The target is molybdenum cofactor guanylyltransferase from Rhizobium rosettiformans.

Target sequence: MAETKPFPAVILAGGLSRRMGSDKAMIPFGRGTLAEHIAERLAPKVASVSLNAPLDHPLAGRLPLLPDPIPDRPGPLAGVLAALLAAKDMPDRPTHVLTTACDTPFLPSELVGKLTSVAAENTVIMAASAGRGHPVTALWPVTVAEDLGAWLDDPDHRRVFEFIARHPAKMVEFAPLDGPFGPVDPFFNINTPEDLAVAQAVLDKGDL

Starting antibody Fv, numbered sequentially along each chain: VH: DVQLQESGPSLVKPSQTLSLTCSVTGDSVRSNEWSWIRKFPGNRLEYMGYVRMLGSAYYNPSLKSRISITRDTSKNQYYLDLNSVTTEDTATYYCANNYLAYWGQGTLVTVSA VL: DIVLTQSPATLSVTPGNSVSLSCRASQSVFNFLHWYQQKSHESPRLLIKAADELESGIPSRFSGSGSGTDFTLSINSVETEDFGMYFCQQNLEDPWTFGGGTKLEIK

The two are predicted to dock like this:
Amino acid sequence: MAETKPFPAVILAGGLSRRMGSDKAMIPFGRGTLAEHIAERLAPKVASVSLNAPLDHPLAGRLPLLPDPIPDRPGPLAGVLAALLAAKDMPDRPTHVLTTACDTPFLPSELVGKLTSVAAENTVIMAASAGRGHPVTALWPVTVAEDLGAWLDDPDHRRVFEFIARHPAKMVEFAPLDGPFGPVDPFFNINTPEDLAVAQAVLDKGDL
Amino acid sequence: DVQLQESGPSLVKPSQTLSLTCSVTGDSVRSNEWSWIRKFPGNRLEYMGYVRMLGSAYYNPSLKSRISITRDTSKNQYYLDLNSVTTEDTATYYCANNYLAYWGQGTLVTVSA
Amino acid sequence: DIVLTQSPATLSVTPGNSVSLSCRASQSVFNFLHWYQQKSHESPRLLIKAADELESGIPSRFSGSGSGTDFTLSINSVETEDFGMYFCQQNLEDPWTFGGGTKLEIK
């Protein structure tokens, strides 16, 4: 087994969710908010956890915040750029940074280990499950930062897969988790009130 | 060995709701994600949507206001409801697993007065 | 939506000859591209998954290649049971989409 150092992690808060009517990071979940729940799941496995959000976000003082480097740029790629630039500025000079969505409450315990095990120079490592890719849950080589910065000069360049396609990339498939009512997709995401209700029911019955 | 079988009416009148059942054997409906696909005359295939492991559904935006996909884990079945059908909904309807590796036999539904 | 364009629409071939069918995606789908065969009065049958992985039980005369936007299904030495429709399908992004199909028919 190759020896690797922990990478920093950044939770991508995303923009306002019209279907949820509010900021997903602030949704009550577990002992705090959805973002704090996800941060707690990541913290033992990574060097640090930050939330990609403005410095005046309500979670200031509860989670480290990392604002977008370019104001008012829609989509998750601005948050990925923030994560890359912050990683480049760290004293230990990590080669990669992990991102994940703020709406996936059941991230698998092996997420960081499996992505790290296939980490490679200049290669984006993405998570997948149930036949679907999850490109914002990914291990990004810091070497893509300059290309991403230039890519975002065009305001139409917002799709995560389009940027990833410019670089070497791998997918890592994750199996369903054993949940209290049967299998759970580890990357089940909360987009609607119905999604939140089912996720809350799983949480209320037991840990994943 | 996973097997899927569609059942339901072969003829539906315009403006009515098309309702189909997929019966699954060899796997638990709860343990996976399950799709509906249809094939129009002229061989065009359309992915309609799927039911997720936790029971919520995704719908193709082209059908969003008219479609419902649900399941009953105690019967090991999942369902398609398509509201307000027109003759343009005439198609062969298939159920399939999430990876589209196991398909039902398909059921032709004709929409006519 | 990701558009998959298959060509040719119809391909006439004498049994024993080899053919290649094309699928072109409107944007990169990486290797999330799959090939299906559908004969008259049958369900679609998965042949190739993930661009180049032969599905269990499928004859080795079938093969897939390509990545990104350009994909090819090859049939080496076509047999009479191979005639029918062939579809490509992407599962990178919702909604999942299919190509318009290539009809393989006897010359």

All structures and binding effects described here are computed, and experiments would be needed to confirm them.

The first variant combines VH Ser31Gln, VH Arg52Leu and VL Gln27Glu, and it scores far below the starting design, which remains the baseline. No reliable complex emerges. In the baseline, VH Arg52 in CDR-H2 forms a salt bridge with target Asp195, hydrogen bonds to Asn189 and lies against Phe188. Leucine cannot supply those polar interactions, making it a plausible cause. However, VL Gln27 hydrogen bonds to target Arg159 and VH Ser31 grazes Pro183, so those mutations could contribute too.

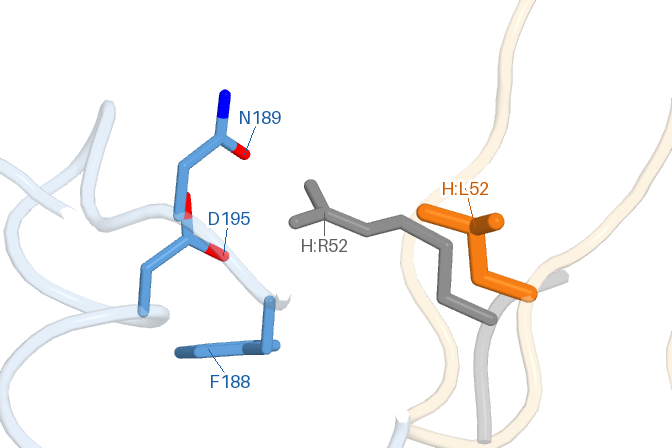
VH Arg52Leu near target Phe188, Asn189 and Asp195, with the old side chain in gray, the new one in orange and target residues in blue. The close-ups each come from a single predicted structure, whose polar contacts are dashed; a bond that most other predictions lack is treated as absent in the text.

VL Asp94Trp, in CDR-L3, is predicted to be neutral and is not adopted. The aspartate's salt bridge to target Arg132 disappears, and the tryptophan finds no lasting contact. Arg132 also loses its hydrogen bond to VH Tyr50, but pairs with VH Glu33 instead, while VH Tyr58 reaches target Asn189. A substitute acidic partner may explain why removing the charge costs so little.

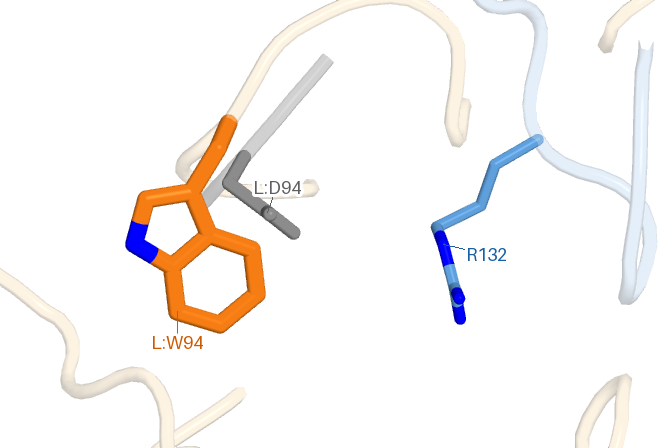
VL Asp94Trp beside target Arg132.

With the neighboring mutation VL Glu93Asp, the modelled interaction gets weaker, and the binder's placement becomes uncertain. The glutamate forms a salt bridge with target Arg159 while resting against Phe161. Aspartate keeps the charge but is one methylene shorter, so reach appears to matter here. Glu93 stays.

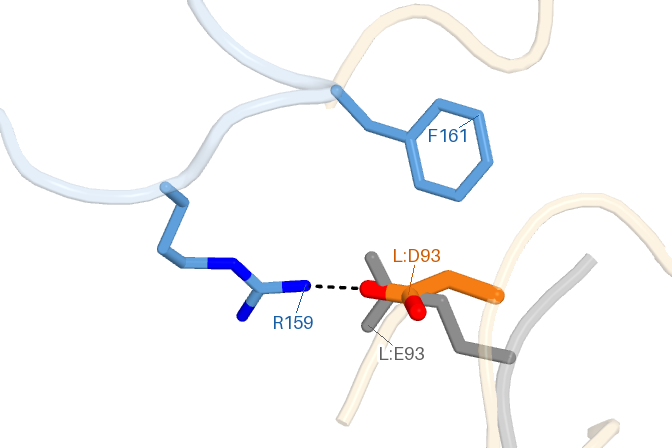
VL Glu93Asp with target Arg159 and Phe161.

VH Arg52Tyr is predicted to be strongly deleterious, leaving no dependable binding geometry. A tyrosine could in principle lie against target Phe188 and donate a hydrogen bond, but it is rigid and has no positive charge to offer Asp195. This single mutation shows that the baseline is sensitive at VH position 52, even when the replacement is large and partly polar.

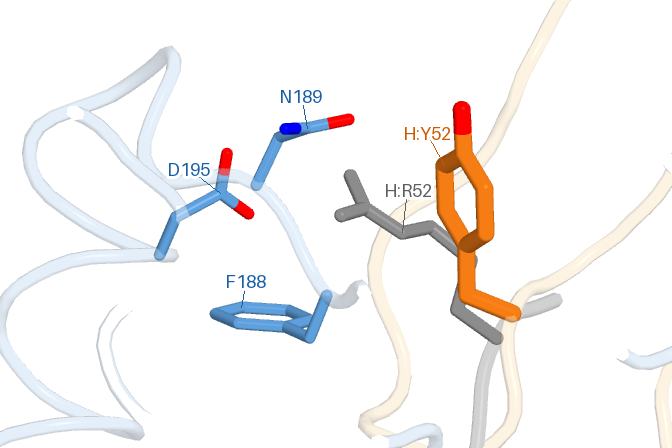
VH Arg52Tyr with target Phe188, Asn189 and Asp195.

Together, VH Arg52Lys, VL Phe30Tyr and VL Leu92Gln are expected to hurt, and the model cannot settle on a complex. Lysine preserves the charge but lacks arginine's broad hydrogen-bonding group. The other mutations add polarity where VL Phe30 covers Phe161, Ile164 and Ala165 on a target helix and VL Leu92 also meets Phe161. Either effect could be responsible, and none of these mutations is kept.

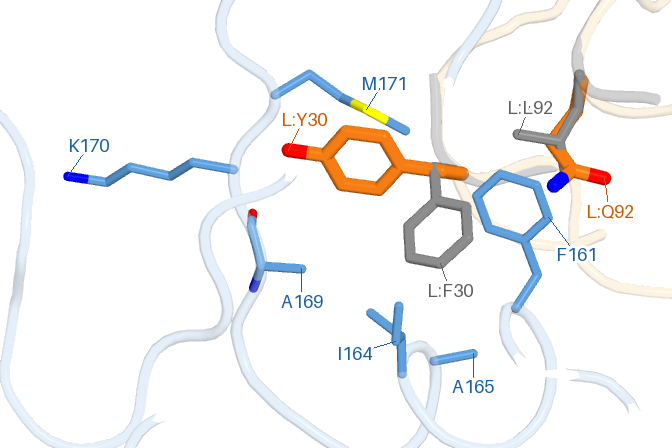
VL Phe30Tyr and VL Leu92Gln, laid onto the earlier design's pose, with target Phe161, Ile164, Ala165, Ala169, Lys170 and Met171.

VL Asn91Ser scores above the baseline and replaces it. The asparagine in CDR-L3 hydrogen bonds to the backbone of target Gly131, whereas serine only brushes Gly131 and Arg132. VL Asp94 now lies closer against Arg132, and VH Tyr50 loses its hydrogen bond to that residue. These contacts do not clearly explain the gain, though a smaller side chain may leave the target loop more room.

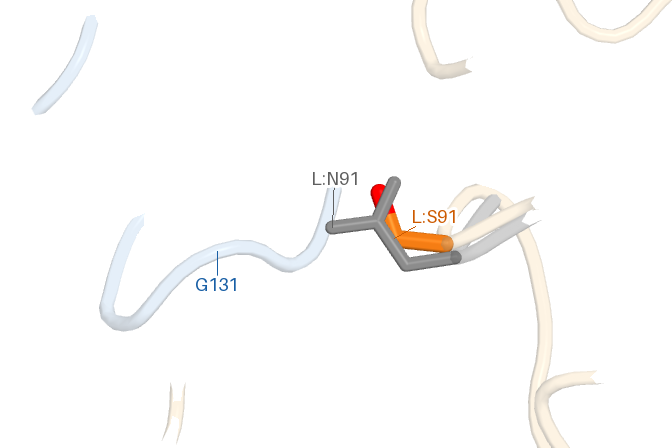
VL Asn91Ser next to target Gly131.

The combination of VH Ser56Arg, VH Tyr99Phe and VL Trp96Met is predicted to be very harmful and is dropped, with no trustworthy pose to inspect. In the baseline, VH Ser56 hydrogen bonds to target Asp195 beside Glu194, the hydroxyl of VH Tyr99 in CDR-H3 bonds to Glu173, and VL Trp96 lies against Arg132. Arginine might seem suited to the acidic Glu194 and Asp195, but could be too bulky there. Its effect cannot be separated from the loss of the hydroxyl or the indole ring.

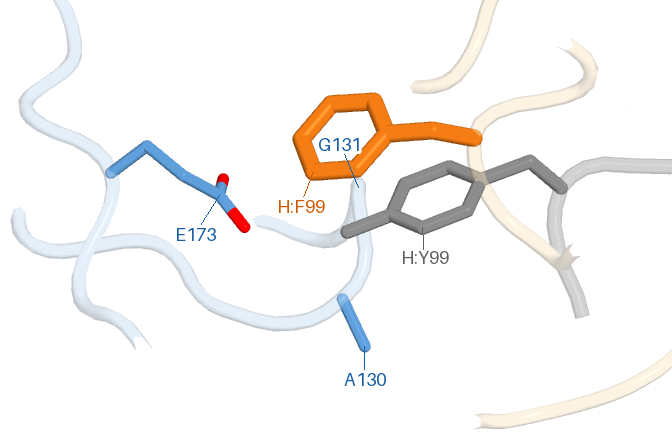
VH Tyr99Phe with target Ala130, Gly131 and Glu173.

A variant carrying VL Phe30Leu, VL Leu92Thr and VL Asp94Tyr falls far below the baseline and also fails to dock convincingly. VL Phe30 in CDR-L1 spans target Met126, Phe161, Ile164 and Ala165, and VL Leu92 helps cover Phe161. Shrinking both probably leaves this hydrophobic patch poorly filled, although the salt bridge from VL Asp94 to target Arg132 is removed at the same time.

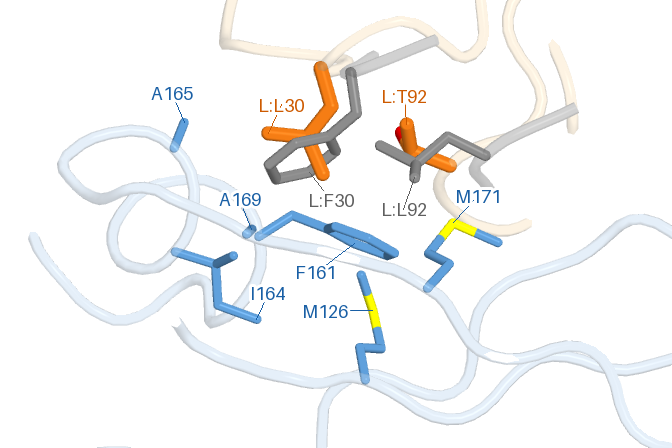
VL Phe30Leu and VL Leu92Thr with target Met126, Phe161, Ile164, Ala165, Ala169 and Met171.

VH Tyr50Thr, VH Leu54Ile and VH Ser56Ala, all in CDR-H2, are jointly predicted to be beneficial and enter the baseline. Threonine largely gives up the tyrosine's contact with target Arg132. Isoleucine keeps the hydrophobic contacts with Val184, Phe188 and Val198 but not Val202, and alanine hydrogen bonds to Asp195 through its backbone, needing no hydroxyl. Elsewhere, VL Phe30 extends to target Ala169, while VH Arg52 draws away from Phe188. The loop may seat better with less bulk, but this variant cannot credit any one mutation.

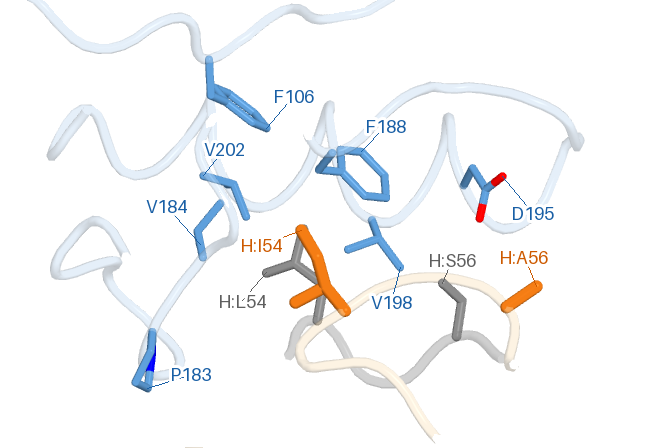
VH Leu54Ile and VH Ser56Ala with target Phe106, Pro183, Val184, Phe188, Asp195, Val198 and Val202.

VH Ala56Pro weakens the modelled interaction, so alanine stays. Proline has no backbone NH to donate, and the hydrogen bond to target Asp195 gives way to glancing contact with Glu194 and Asp195. Bonds from VH Arg30 and VH Tyr99 to the target backbone at Pro183 and Gly131 also vanish, suggesting that the disturbance spreads beyond the loop.

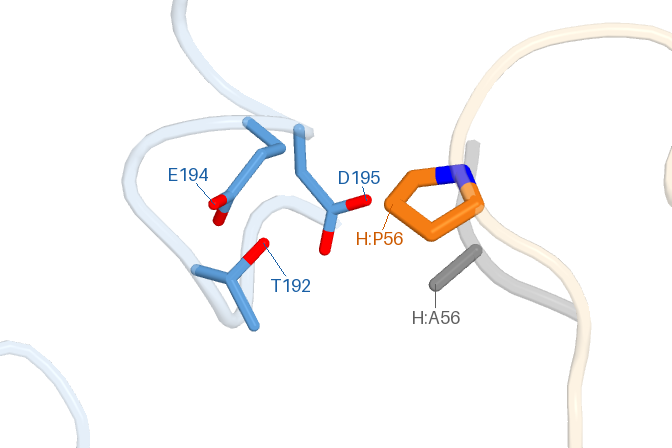
VH Ala56Pro near target Thr192, Glu194 and Asp195.

In CDR-H1, VH Ser31Asn is predicted to be harmless but brings no advantage, and the baseline is unchanged. Asparagine makes fuller contact with target Pro183 than serine does, and VH Asn98 gains a hydrogen bond to the backbone of Ala130. Meanwhile VH Arg30 loses its bond to the Pro183 backbone, so the changes may simply cancel.

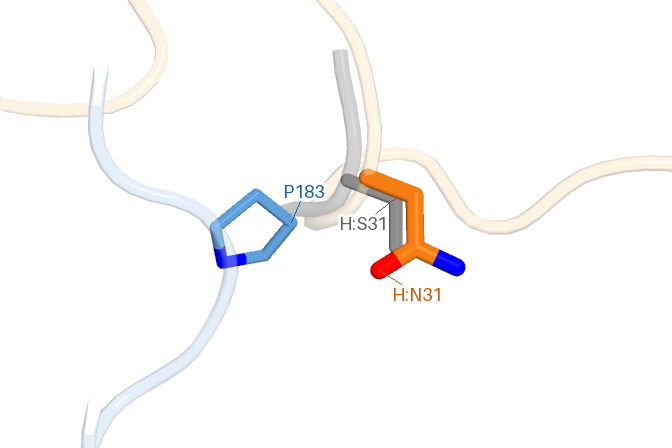
VH Ser31Asn beside target Pro183.

On its own, VL Asp94Tyr scores level with the baseline and is not retained. Tyrosine lies along target Arg132 and hydrogen bonds to it in place of the salt bridge. VL Phe32 and VL Ser91 gain contacts with target Gly131, while VH Tyr47, VL Gln27 and VL Glu93 lose contacts with Arg132, Arg159 and Phe161, respectively. This tolerance points toward VL Phe30Leu and VL Leu92Thr as the likelier trouble in the earlier combination, although the baseline has since changed.

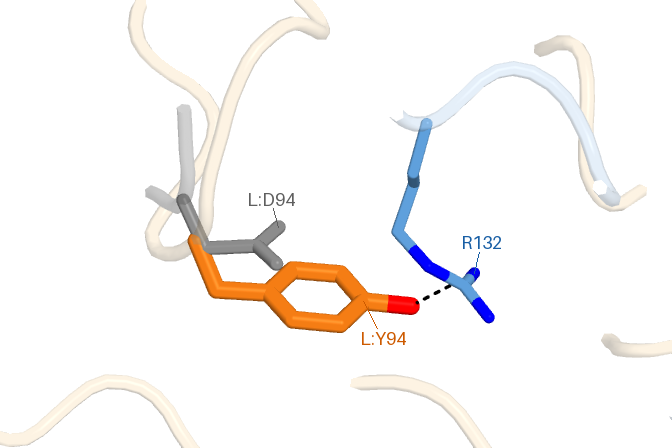
VL Asp94Tyr with target Arg132.

When VH Ser31Leu, VH Gly55Asn and VH Tyr99Phe are combined, the modelled interaction gets much weaker, and the variant is set aside. The leucine and asparagine add contact with target Pro183 and Phe188. Phenylalanine still meets Ala130, but the tyrosine's hydrogen bonds to Glu173 and the Gly131 backbone are gone, and VH Arg30 lets go of target Gly182 and Pro183. Both variants containing Tyr99Phe fare badly, which suggests that the hydroxyl matters, but neither isolates it. Replacing the glycine could also strain CDR-H2.

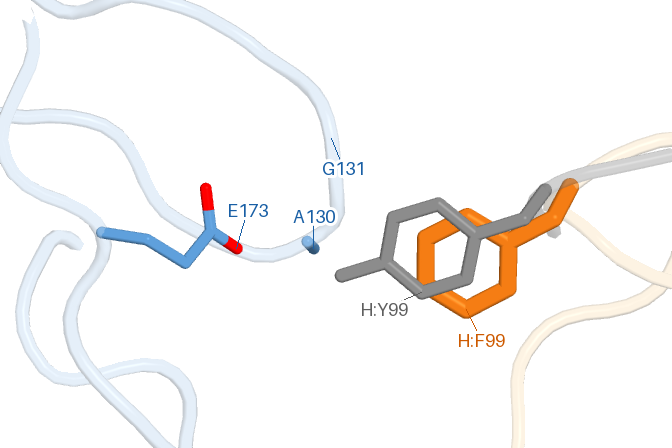
VH Tyr99Phe alongside target Ala130, Gly131 and Glu173.

VH Met53Leu is expected to help and is carried forward. Methionine lies across target Pro176, Pro183, Val184 and Asp185, and leucine keeps this footprint apart from Val184. VH Asn98 also gains hydrogen bonds to target Arg132 and the backbone of Ala130. A less flexible hydrophobic side chain may suit this proline-rich surface, though the gain could equally come from the shift at CDR-H3.

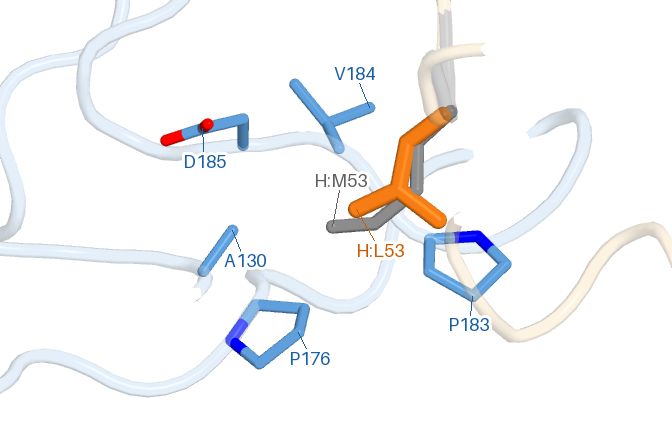
VH Met53Leu with target Ala130, Pro176, Pro183, Val184 and Asp185.

VL Leu92Phe scores far below the new baseline, and the complex is no longer well defined. Leucine sits against target Phe161, where another aromatic ring might look attractive. The result suggests that the space cannot accept the larger, flatter side chain, so hydrophobicity alone is not enough. Leucine is kept.

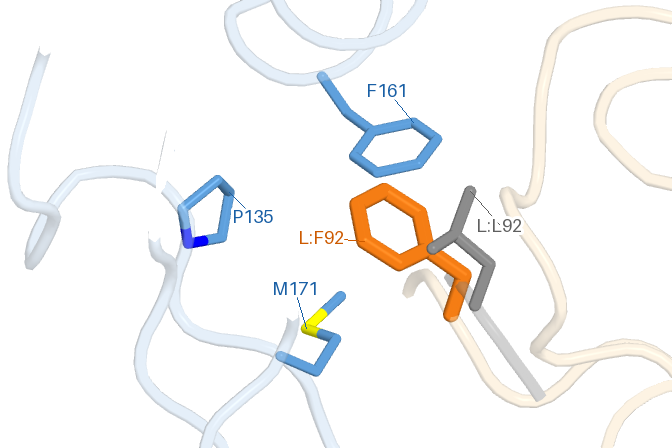
VL Leu92Phe near target Pro135, Phe161 and Met171.

Restoring the original serine with VH Ala56Ser is predicted to be markedly deleterious. In this comparison, both residues only skim target Asp195, and the visible difference is that VH Ile54 loses contact with target Val184. That hardly explains so large a drop. Alanine is nonetheless clearly preferred in the remodelled CDR-H2, and it stays.

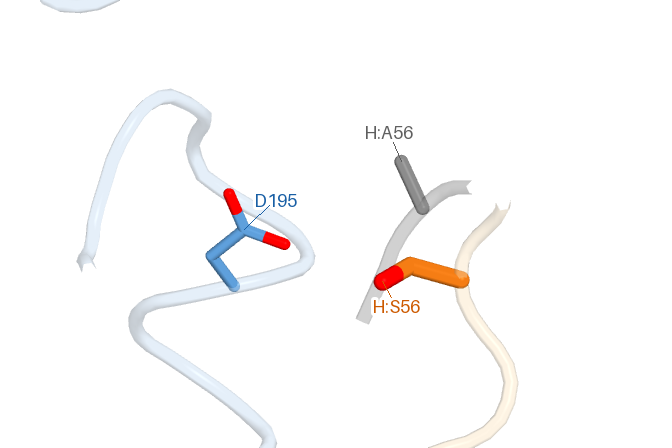
VH Ala56Ser beside target Asp195.

VL Trp96Gln strengthens the modelled interaction and becomes the baseline. The tryptophan lies against target Arg132, whereas glutamine makes no persistent contact, and Arg132 also loses its bonds to VH Tyr47, VH Asn98 and VL Asp94. In exchange, VL Ser91 hydrogen bonds to the backbone of target Gly131, VL Leu92 pairs backbone to backbone with Gly133, and VL Phe30 reaches Met171. Removing the bulky ring plausibly lets CDR-L3 close against the target loop.

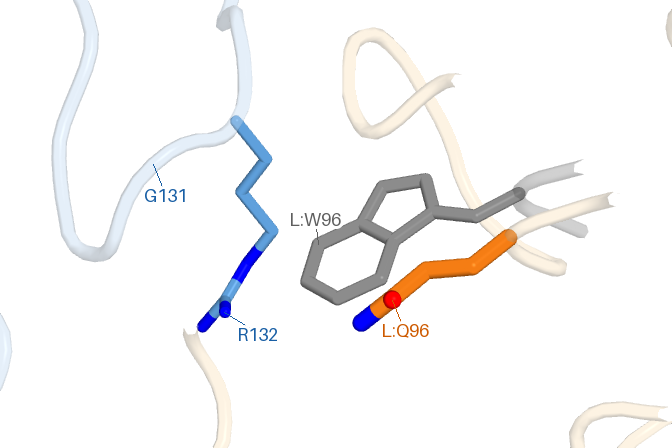
VL Trp96Gln with target Gly131 and Arg132.

This last variant is the best overall and is predicted to bind far better than the starting design, with a confidently modelled interface. It carries VH Tyr50Thr, Met53Leu, Leu54Ile and Ser56Ala, together with VL Asn91Ser and Trp96Gln.

Final sequence: VH: DVQLQESGPSLVKPSQTLSLTCSVTGDSVRSNEWSWIRKFPGNRLEYMGTVRLIGAAYYNPSLKSRISITRDTSKNQYYLDLNSVTTEDTATYYCANNYLAYWGQGTLVTVSA VL: DIVLTQSPATLSVTPGNSVSLSCRASQSVFNFLHWYQQKSHESPRLLIKAADELESGIPSRFSGSGSGTDFTLSINSVETEDFGMYFCQQSLEDPQTFGGGTKLEIK

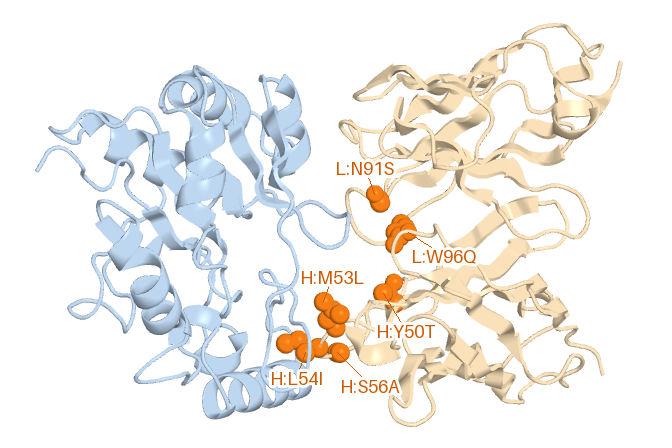
The final complex, with the target in pale blue, the binder in pale orange and side chains that differ from the start as orange spheres.

The predictions favor a binder that covers the hydrophobic patches on either side of the target's Ala130 to Gly133 loop. The patch around target Phe161 and Met171 is served by an aromatic ring at VL Phe30, supported by VL Phe32 and a medium-sized aliphatic side chain at VL Leu92. At its edge, VL Glu93 supplies an acid long enough to reach target Arg159. The other patch, from target Pro176 and Pro183 to Phe188 and Val198, suits branched aliphatic residues at VH Leu53 and VH Ile54. Nearby, VH Arg30 bonds to the target backbone, and the small VH Ala56 offers its backbone to target Asp195.

The loop itself appears to want room and hydrogen bonds to its backbone, supplied by VL Ser91, VL Leu92 and VH Asn98, with VL Gln96 less bulky than the tryptophan it replaces. VH Glu33 provides the counter-charge for target Arg132, while VL position 94 tolerates aromatic replacements. VH Arg52 and VH Tyr99 are best retained, since every variant replacing either scores lower. The reasons remain uncertain, because in the final model Arg52 lies against target Arg132 instead of Asp195, and Tyr99 rests on Ala130 and Gly131 without its bond to Glu173.

The predictions argue against aspartate at VL 93, phenylalanine at VL 92, tyrosine at VH 52, and proline or serine at VH 56 in the remodelled loop. More tentatively, they also disfavor making VL 30 and VL 92 smaller or more polar.